# Side-chain replacements in a minibinder against a Knoellia locipacati HIT domain-containing protein

The surface covered by the binder lay mostly on loops of the target, a HIT domain-containing protein from Knoellia locipacati, with smaller contributions from helix and strand. It presented aliphatic and aromatic side chains interspersed with prolines and serines.

Target sequence, possibly one domain of the protein: MDEEPREADHGSPVDGIQARHAVIRGGARGSVTSEAHGSHCHARKTPEQADRFTVGGMSAAATDPDCLFCRIVAGEIPAEVVAETDTSLAFRDVSPQAPTHVLVVPRRHVADAGELADVSPTELAEVTLLARTVAQQEGLDGDYRLVFNTGPGAGQSVFHAHLHLLGGRAMKWPPG

Starting minibinder, 63 residues: QNFFPPVDPGSKDYDKQIAEARKDFRQAERDLEDGKLSYKTFNTALAQYMIIVAELRRLQAQQ

Here is the predicted structure of the unmutated complex.
Amino acid sequence: MDEEPREADHGSPVDGIQARHAVIRGGARGSVTSEAHGSHCHARKTPEQADRFTVGGMSAAATDPDCLFCRIVAGEIPAEVVAETDTSLAFRDVSPQAPTHVLVVPRRHVADAGELADVSPTELAEVTLLARTVAQQEGLDGDYRLVFNTGPGAGQSVFHAHLHLLGGRAMKWPPG
Amino acid sequence: QNFFPPVDPGSKDYDKQIAEARKDFRQAERDLEDGKLSYKTFNTALAQYMIIVAELRRLQAQQ
């Protein structure tokens, strides 16, 4: 059956889930040795991250019970799972836009791929490697597209990082 | 809130029930795009769609 892609899949307005985390600024300090200057820092938040992505297995602190994809990872909502690893799960999209359309997700709850890269570059790589494994299982012969949608303006509708693996047809350009 | 009709095992036409659920889910996708659904409501509809289609496929496989 032909699964033709749909373009222009815009999300609605959203109050996106943002992970606020400490960003490493490369930057040497502007080490000002003048002590006569009052420190002035306004727009600064107290960065309090009690982040427990340090794992002893899959921590409950890394999941959100209201997140659909967390519930799929937990086995609470059925999905057509096609592969998995300790850190990642791959399951078929229920509205496929290509003959192969698989979602690959980290088991950890993070809002998007950039947040995944911030908290664990290793898990971002593992999601990508699982996608390659699934592409091989699906017989895509190295011809596939990997997409992360970030934000509603780019079509993200579930705010748990997920990679779309698309293949089994010619993948056209432009992408949207 | 229920976004889809319940599964009807007496009908035995599971392909038709899946097709109707898919049609209803595509309407939910359009409604999200049009700003008529919140993301929370859409994700609830998506969850229900996945559950109903999984049950219909399970019943179909038992034939």
């Amino acid at each position: 059956m032909d699964e033709e892609p749909r373009e222009a899949d815009h999300g609605s307005p959203v109050d996106g889930i943002q992970a606020r985390h400490a960003v490493i600024r490369g930057g040497a300090r502007g080490s000002v040795t003048s002590e006569a200057h009052g420190s002035h820092c306004h727009a600064r938040k107290t960065p309090e991250q009690a982040d427990r992505f340090t794992v002893g297995g899959m921590s409950a602190a890394a999941t959100d019970p209201d997140c659909l994809f967390c519930r799929i990872v937990a086995g609470e909502i059925p999905a057509e799972v096609v592969a998995e690893t300790d850190t990642s799960l791959a399951f078929r999209d229920v509205s496929p836009q290509a003959p192969t359309h698989v979602l690959v997700v980290p088991r950890r709850h993070v809002a998007d791929a950039g947040e995944l890269a911030d908290v664990s570059p290793t898990e971002l790589a593992e999601v990508t490697l699982l996608a390659r494994t699934v592409a091989q299982q699906e017989g895509l012969d190295g011809d596939y597209r990997l997409v992360f949608n970030t934000g509603p303006g780019a079509g993200q509708s579930v705010f748990h990082a997920h990679l779309h693996l698309l293949g089994g047809r010619a993948m056209k350009w432009p992408p949207g | 809130q229920n976004f889809f009709p319940p599964v009807d095992p007496g009908s035995k036409d599971y392909d038709k029930q899946i097709a109707e659920a898919r049609k209803d889910f595509r309407q939910a996708e359009r409604d999200l795009e049009d700003g008529k659904l919140s993301y929370k409501t859409f994700n609830t509809a998506l969850a229900q769609y996945m559950i109903i289609v999984a049950e219909l496929r399970r019943l179909q496989a038992q034939q």

Binder helix 2 supplied most of the starting contacts, meeting target Leu68, Ile72, Ile77 to Ala79, Val94 and the loop bearing Pro152, Ser157 and Phe159. Helix 1 reached target Ser95. All structures and effects on binding reported here came from computation, not from experiment. Each design carried one replacement and was compared with its parent, the best design up to that point.

## The middle of helix 2 and its flank

The replacement p.Met50Asn altered a binder residue that lay against target Ile72, Ile77, Ala79 and Val94. It was computed to be strongly unfavorable. No reliable binding arrangement emerged, probably because a short, polar amide was a poor match for this nonpolar patch.

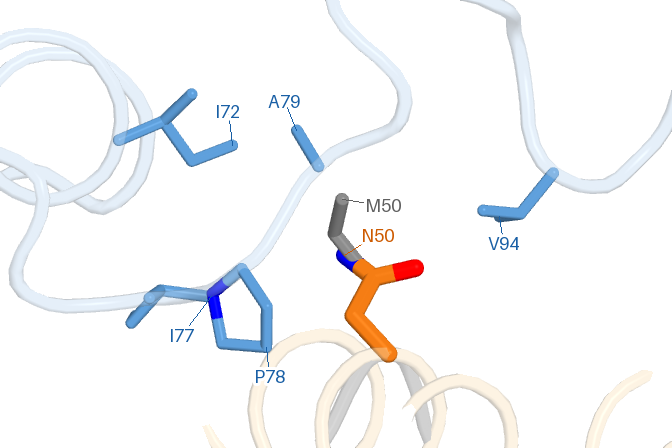
Replacement p.Met50Asn laid onto the parent's pose, with the old side chain gray, the new one orange, and target Ile72, Ile77, Ala79 and Val94 blue. In every panel, a dashed line is a polar contact in that particular model; the description keeps to bonds found in a majority of the models.

Binder Leu46, which rested on target Leu68, was changed by p.Leu46Asn. The calculation disfavored this design. Asn46 still met Leu68, as did binder Met50 after a shift in pose, but an amide presumably made a poorer partner for leucine than another hydrocarbon had.

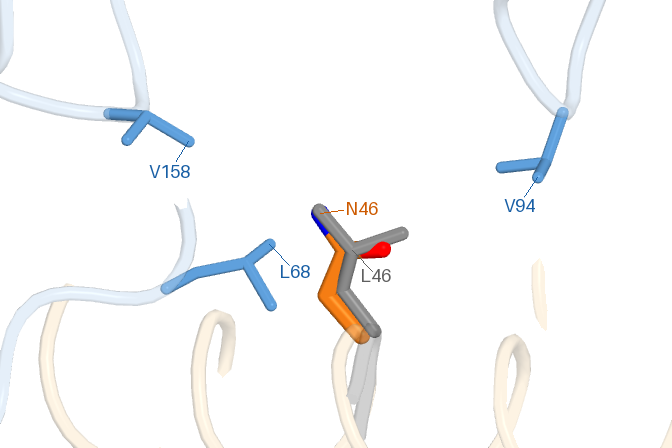
Replacement p.Leu46Asn with target Leu68, Val94 and Val158.

In p.Ala47Leu, a binder alanine that only grazed target Leu68 and Ile77 was enlarged. The result was strongly disfavored. Leu47 engaged both residues, but the binder moved: its Phe25 reached target Ser95, while Met50 lost target Ile77 and Ala79, and Ile51 lost target Pro78. The added bulk seemed to pry the helix away from that loop.

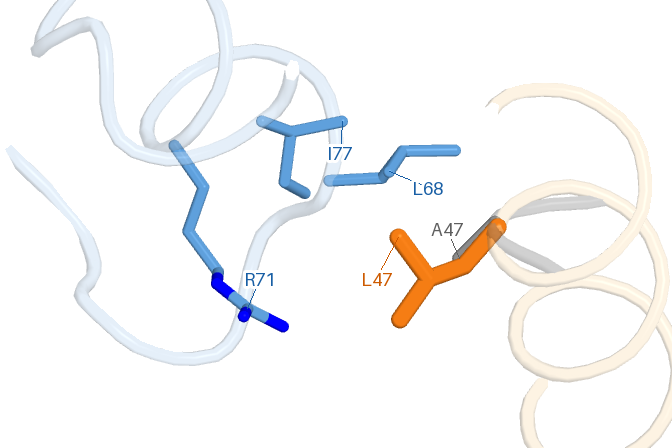
Replacement p.Ala47Leu, with the parent laid onto the new pose, beside target Leu68, Arg71 and Ile77.

The ring of binder Phe42 leaned on target Ser157 before p.Phe42Ile. This replacement was computed to be highly unfavorable, and the binder could not be placed with confidence. Isoleucine, although hydrophobic, may have lacked the reach and flat face needed against this loop.

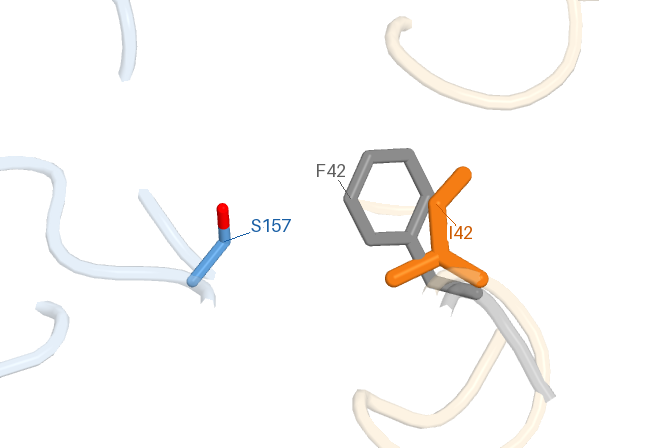
Replacement p.Phe42Ile superimposed on the parent's pose, with target Ser157.

## The helix 1 edge

The replacement p.Glu29Asp shortened the binder side chain that hydrogen-bonded to target Ser95. It was disfavored by the calculation. The pose shifted and Asp29 held no lasting contact, suggesting that the same charge on a shorter arm could not span the gap.

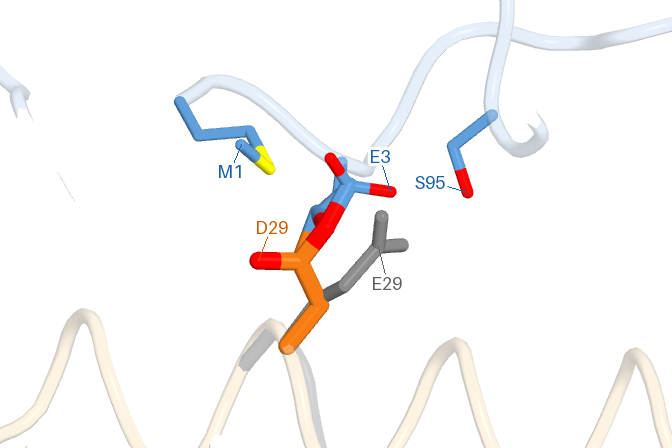
Replacement p.Glu29Asp, with the parent laid onto the new pose, and target Met1, Glu3 and Ser95.

Binder Glu33, the site of p.Glu33Pro, had no persistent partner on the target. The change was computed to be about neutral, and the parent was retained. Pro33 also found no partner, although the pose moved. Proline usually strains a helix, but may have been tolerated toward the end of this one.

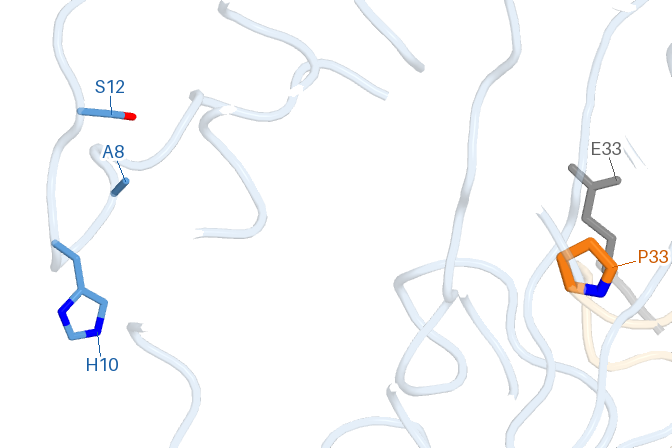
Replacement p.Glu33Pro with target Ala8, His10 and Ser12.

## Helix 2 opposite target Pro78 and Val94

With p.Met50Ala, the binder side chain spanning target Ile72, Ile77, Ala79 and Val94 was cut to a methyl group. The calculation strongly disfavored it and gave no dependable pose. Because alanine is nonpolar and suits helices, lost volume was the likely cause.

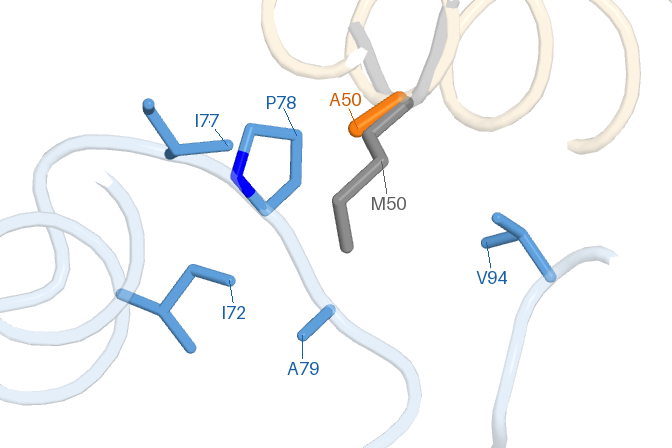
Replacement p.Met50Ala on the parent's pose, with target Ile72, Ile77, Ala79 and Val94.

In p.Tyr49Leu, an aliphatic side chain took the place of a binder ring that contacted target Val94. This was computed to be favorable, and the design became the parent. Leu49 kept the Val94 contact in a shifted pose. Binder Arg22 now hydrogen-bonded to the Val94 backbone and lay against target Pro96, and binder Met50 reached target Phe91, although Glu29 lost its bond to target Ser95. The smaller residue may have let the helices settle more snugly around Val94.

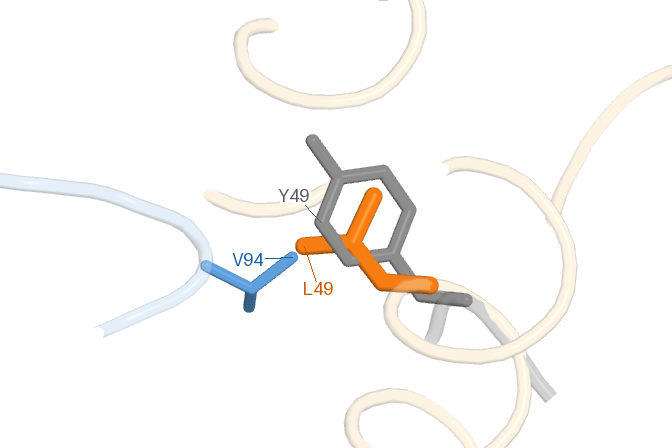
Replacement p.Tyr49Leu with target Val94.

Binder Ile51 sat against target Pro78, and p.Ile51Trp introduced a much larger side chain there. The calculation showed essentially no preference, so isoleucine stayed. Trp51 met the same proline and nothing more, its extra surface apparently going unused.

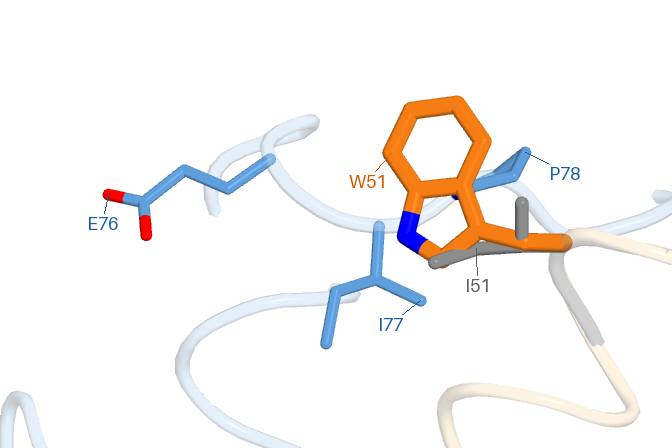
Replacement p.Ile51Trp, with the parent laid onto the new pose, near target Glu76, Ile77 and Pro78.

The replacement p.Met50Pro removed the binder methionine that now touched target Ile72, Ile77, Ala79, Phe91 and Val94. It was heavily disfavored, and no credible pose was found. Proline probably both left the patch unfilled and distorted helix 2, since it lacks a backbone amide hydrogen.

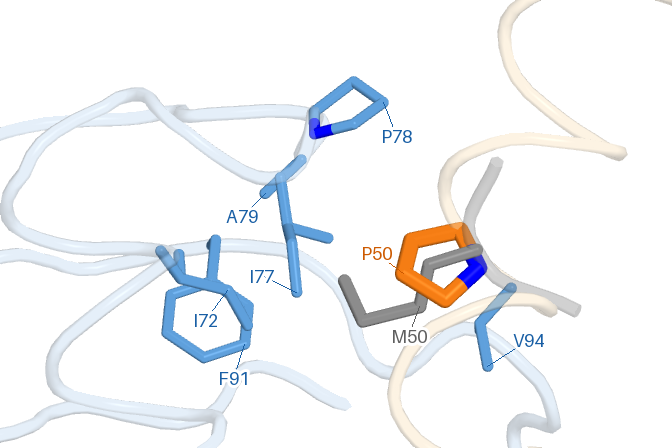
Replacement p.Met50Pro on the parent's pose, with target Ile72, Ile77, Ala79, Phe91 and Val94.

## The target loop around Ser157

Binder Leu32 had only brushed target Ser157 before p.Leu32Trp. The design was computed to be unfavorable. Trp32 covered target Pro152 and Ser157, and binder Met50 gained target Leu68, but binder Tyr39 lost Pro152. The indole may have competed for a surface that tyrosine already served well.

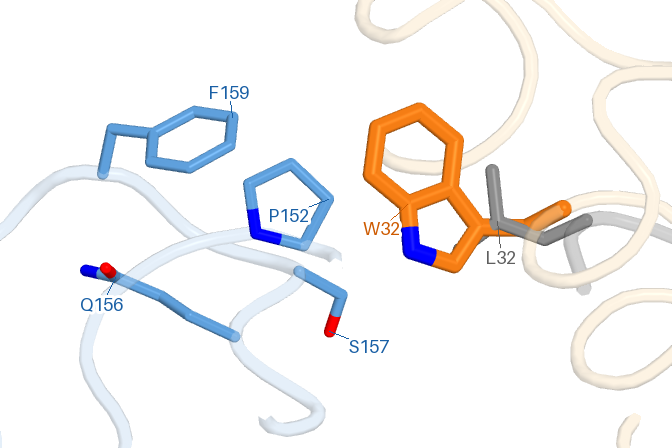
Replacement p.Leu32Trp with target Pro152, Gln156, Ser157 and Phe159.

Binder Tyr39 itself, lying across target Pro152, Ser157 and Phe159, was exchanged in p.Tyr39Arg. The calculation disfavored this by a wide margin. The binder adopted a different pose, in which Arg39 merely skimmed target Pro78. A flexible, charged chain apparently could not replace the ring as an anchor on this loop.

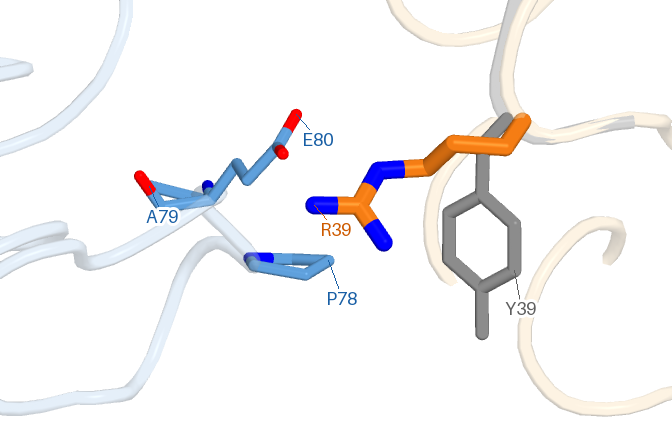
Replacement p.Tyr39Arg, with the parent laid onto the new pose, and target Pro78, Ala79 and Glu80.

## Target Val94 and the surrounding surfaces

The replacement p.Leu49Trp put an indole at the binder position facing target Val94. It was computed to be markedly unfavorable. Trp49 still touched Val94, but the pose shifted, parting binder Arg22 from target Val94 and Pro96, and binder Met50 from target Phe91. These were the contacts gained with leucine, supporting the inference that a large ring here hindered packing nearby.

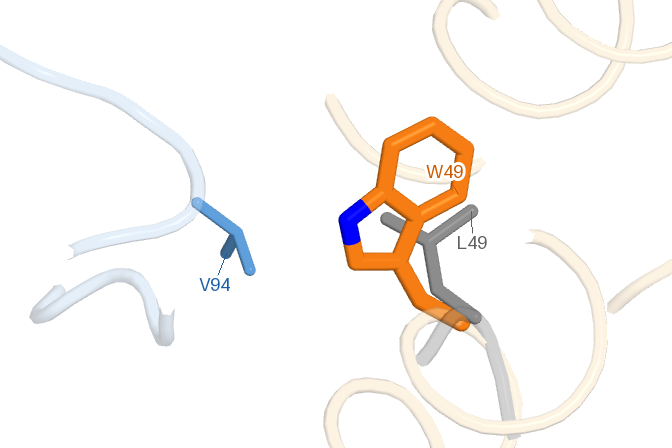
Replacement p.Leu49Trp, with the parent laid onto the new pose, beside target Val94.

In p.Met50Tyr, a phenolic ring replaced the binder methionine nestled among target Ile72, Ile77, Ala79, Phe91 and Val94. The calculation favored the design, which became the parent, carrying both Leu49 and Tyr50. Tyrosine traded the contact with target Ile77 for one with Leu68 and kept the rest. Its broad, rigid ring probably filled the hydrophobic patch more completely.

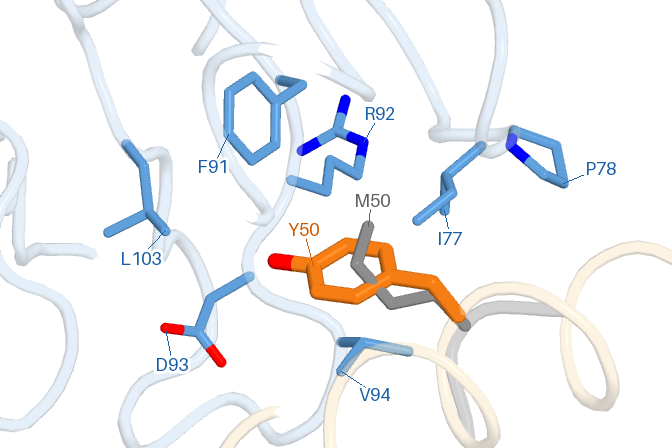
Replacement p.Met50Tyr with target Ile77, Phe91, Arg92, Asp93, Val94 and Leu103.

Binder Arg22, bonded to the backbone of target Val94 and resting on Pro96, had its charge reversed by p.Arg22Asp. The computed effect was about neutral, and arginine was kept. In a shifted pose, Asp22 hydrogen-bonded to target Ser95, while binder Arg26 bonded to target Ser95, Gln97 and the Pro96 backbone. One polar network seemed to compensate for another.

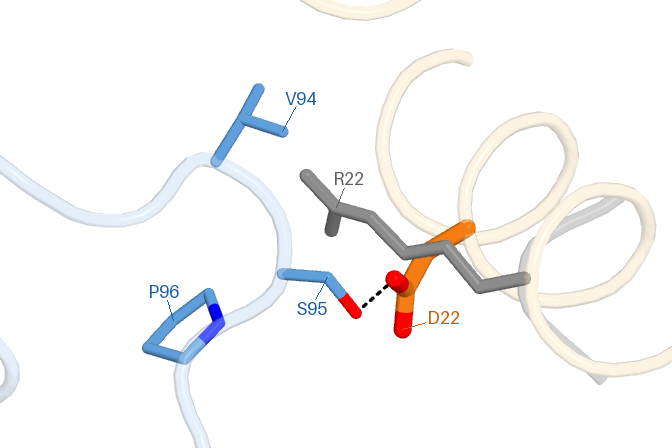
Replacement p.Arg22Asp with target Val94, Ser95 and Pro96.

The replacement p.Ile51Val trimmed a carbon from the binder residue beside target Pro78. It was neither favored nor disfavored, and was not carried forward. Val51 preserved the contact, suggesting, as tryptophan had, that size mattered little here.

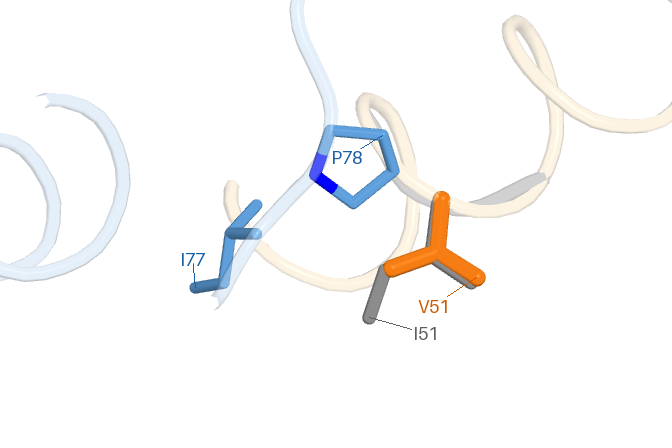
Replacement p.Ile51Val with target Ile77 and Pro78.

Binder Tyr50 contacted target Leu68, Ile72, Ala79, Phe91 and Val94 before p.Tyr50Lys. This design was computed to be strongly unfavorable, with no trustworthy placement on the target. Lysine had length, but burying its charge among nonpolar side chains would probably have been costly.

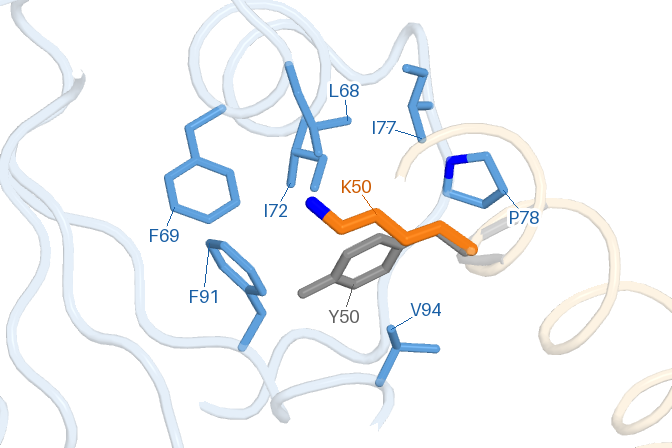
Replacement p.Tyr50Lys on the parent's pose, with target Leu68, Phe69, Ile72, Phe91 and Val94.

In p.Tyr50Ile, the same tyrosine, with the same partners, gave way to a branched hydrocarbon. The calculation disfavored it, though less severely than lysine. Ile50 retained target Leu68 and Val94 and picked up Ile77, but missed Ile72, Ala79 and Phe91. Its chemistry appeared suitable and its reach insufficient.

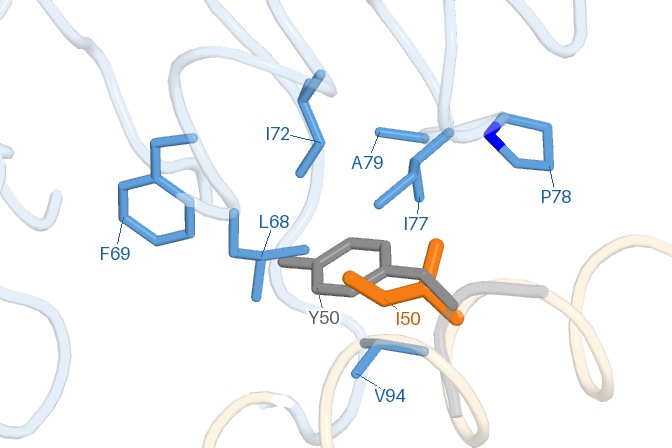
Replacement p.Tyr50Ile with target Leu68, Ile72, Ile77, Ala79 and Val94.

Binder Asn43 hydrogen-bonded to the backbone of target Ser157, and p.Asn43Phe exchanged its amide for a ring. The replacement was computed to be unfavorable. Phe43 lay against target Val158 and Phe159, and binder Tyr50 gained target Ile77, but the hydrogen bond was gone and binder Tyr39 lost target Pro152 and Ser157. The new nonpolar contacts apparently did not repay those losses.

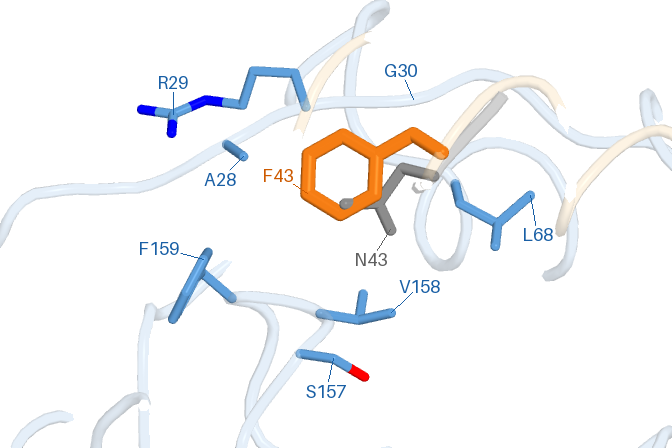
Replacement p.Asn43Phe with target Leu68, Ser157, Val158 and Phe159.

## The interface as a whole

The best design overall combined p.Tyr49Leu and p.Met50Tyr. The calculation strongly favored it over the starting binder, and its interface was predicted with confidence.

Final sequence: QNFFPPVDPGSKDYDKQIAEARKDFRQAERDLEDGKLSYKTFNTALAQLYIIVAELRRLQAQQ

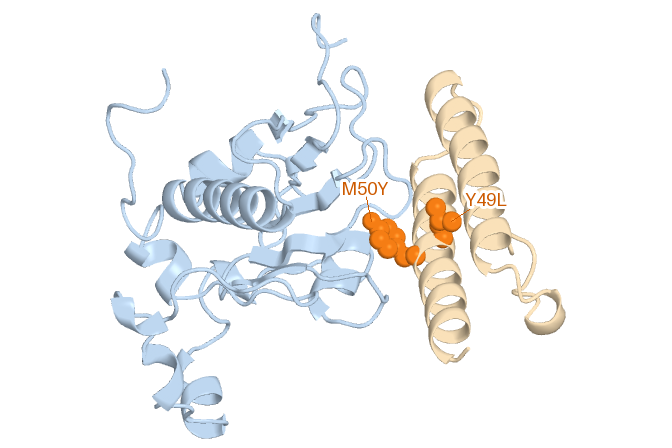
The final complex, with the target pale blue, the binder pale orange and the side chains that differ from the start as orange spheres.

The predictions favored a large, uncharged, mostly hydrophobic residue at binder position 50, facing target Leu68, Ile72, Ala79, Phe91 and Val94. Tyrosine was the best of those tried, methionine and isoleucine served less well, and alanine, asparagine, proline and lysine were strongly disfavored. Around it, the preferences were for leucine at 46 against target Leu68, a small residue at 47, and leucine rather than an aromatic ring at 49 against target Val94.

At the target loop around Ser157, the predictions favored aromatic rings at binder positions 39 and 42 and a hydrogen-bonding asparagine at 43. Binder positions 22, 33 and 51 tolerated the replacements tried, without gain. Glutamate was preferred to aspartate at 29 in the starting binder, although its bond to target Ser95 did not persist in the final one.

Besides an underfilled or charged position 50, the main thing to avoid was bulk that displaced existing contacts. Larger side chains at binder positions 32, 43, 47 and 49 all touched the target, yet each cost other binder residues some of their contacts and weakened predicted binding.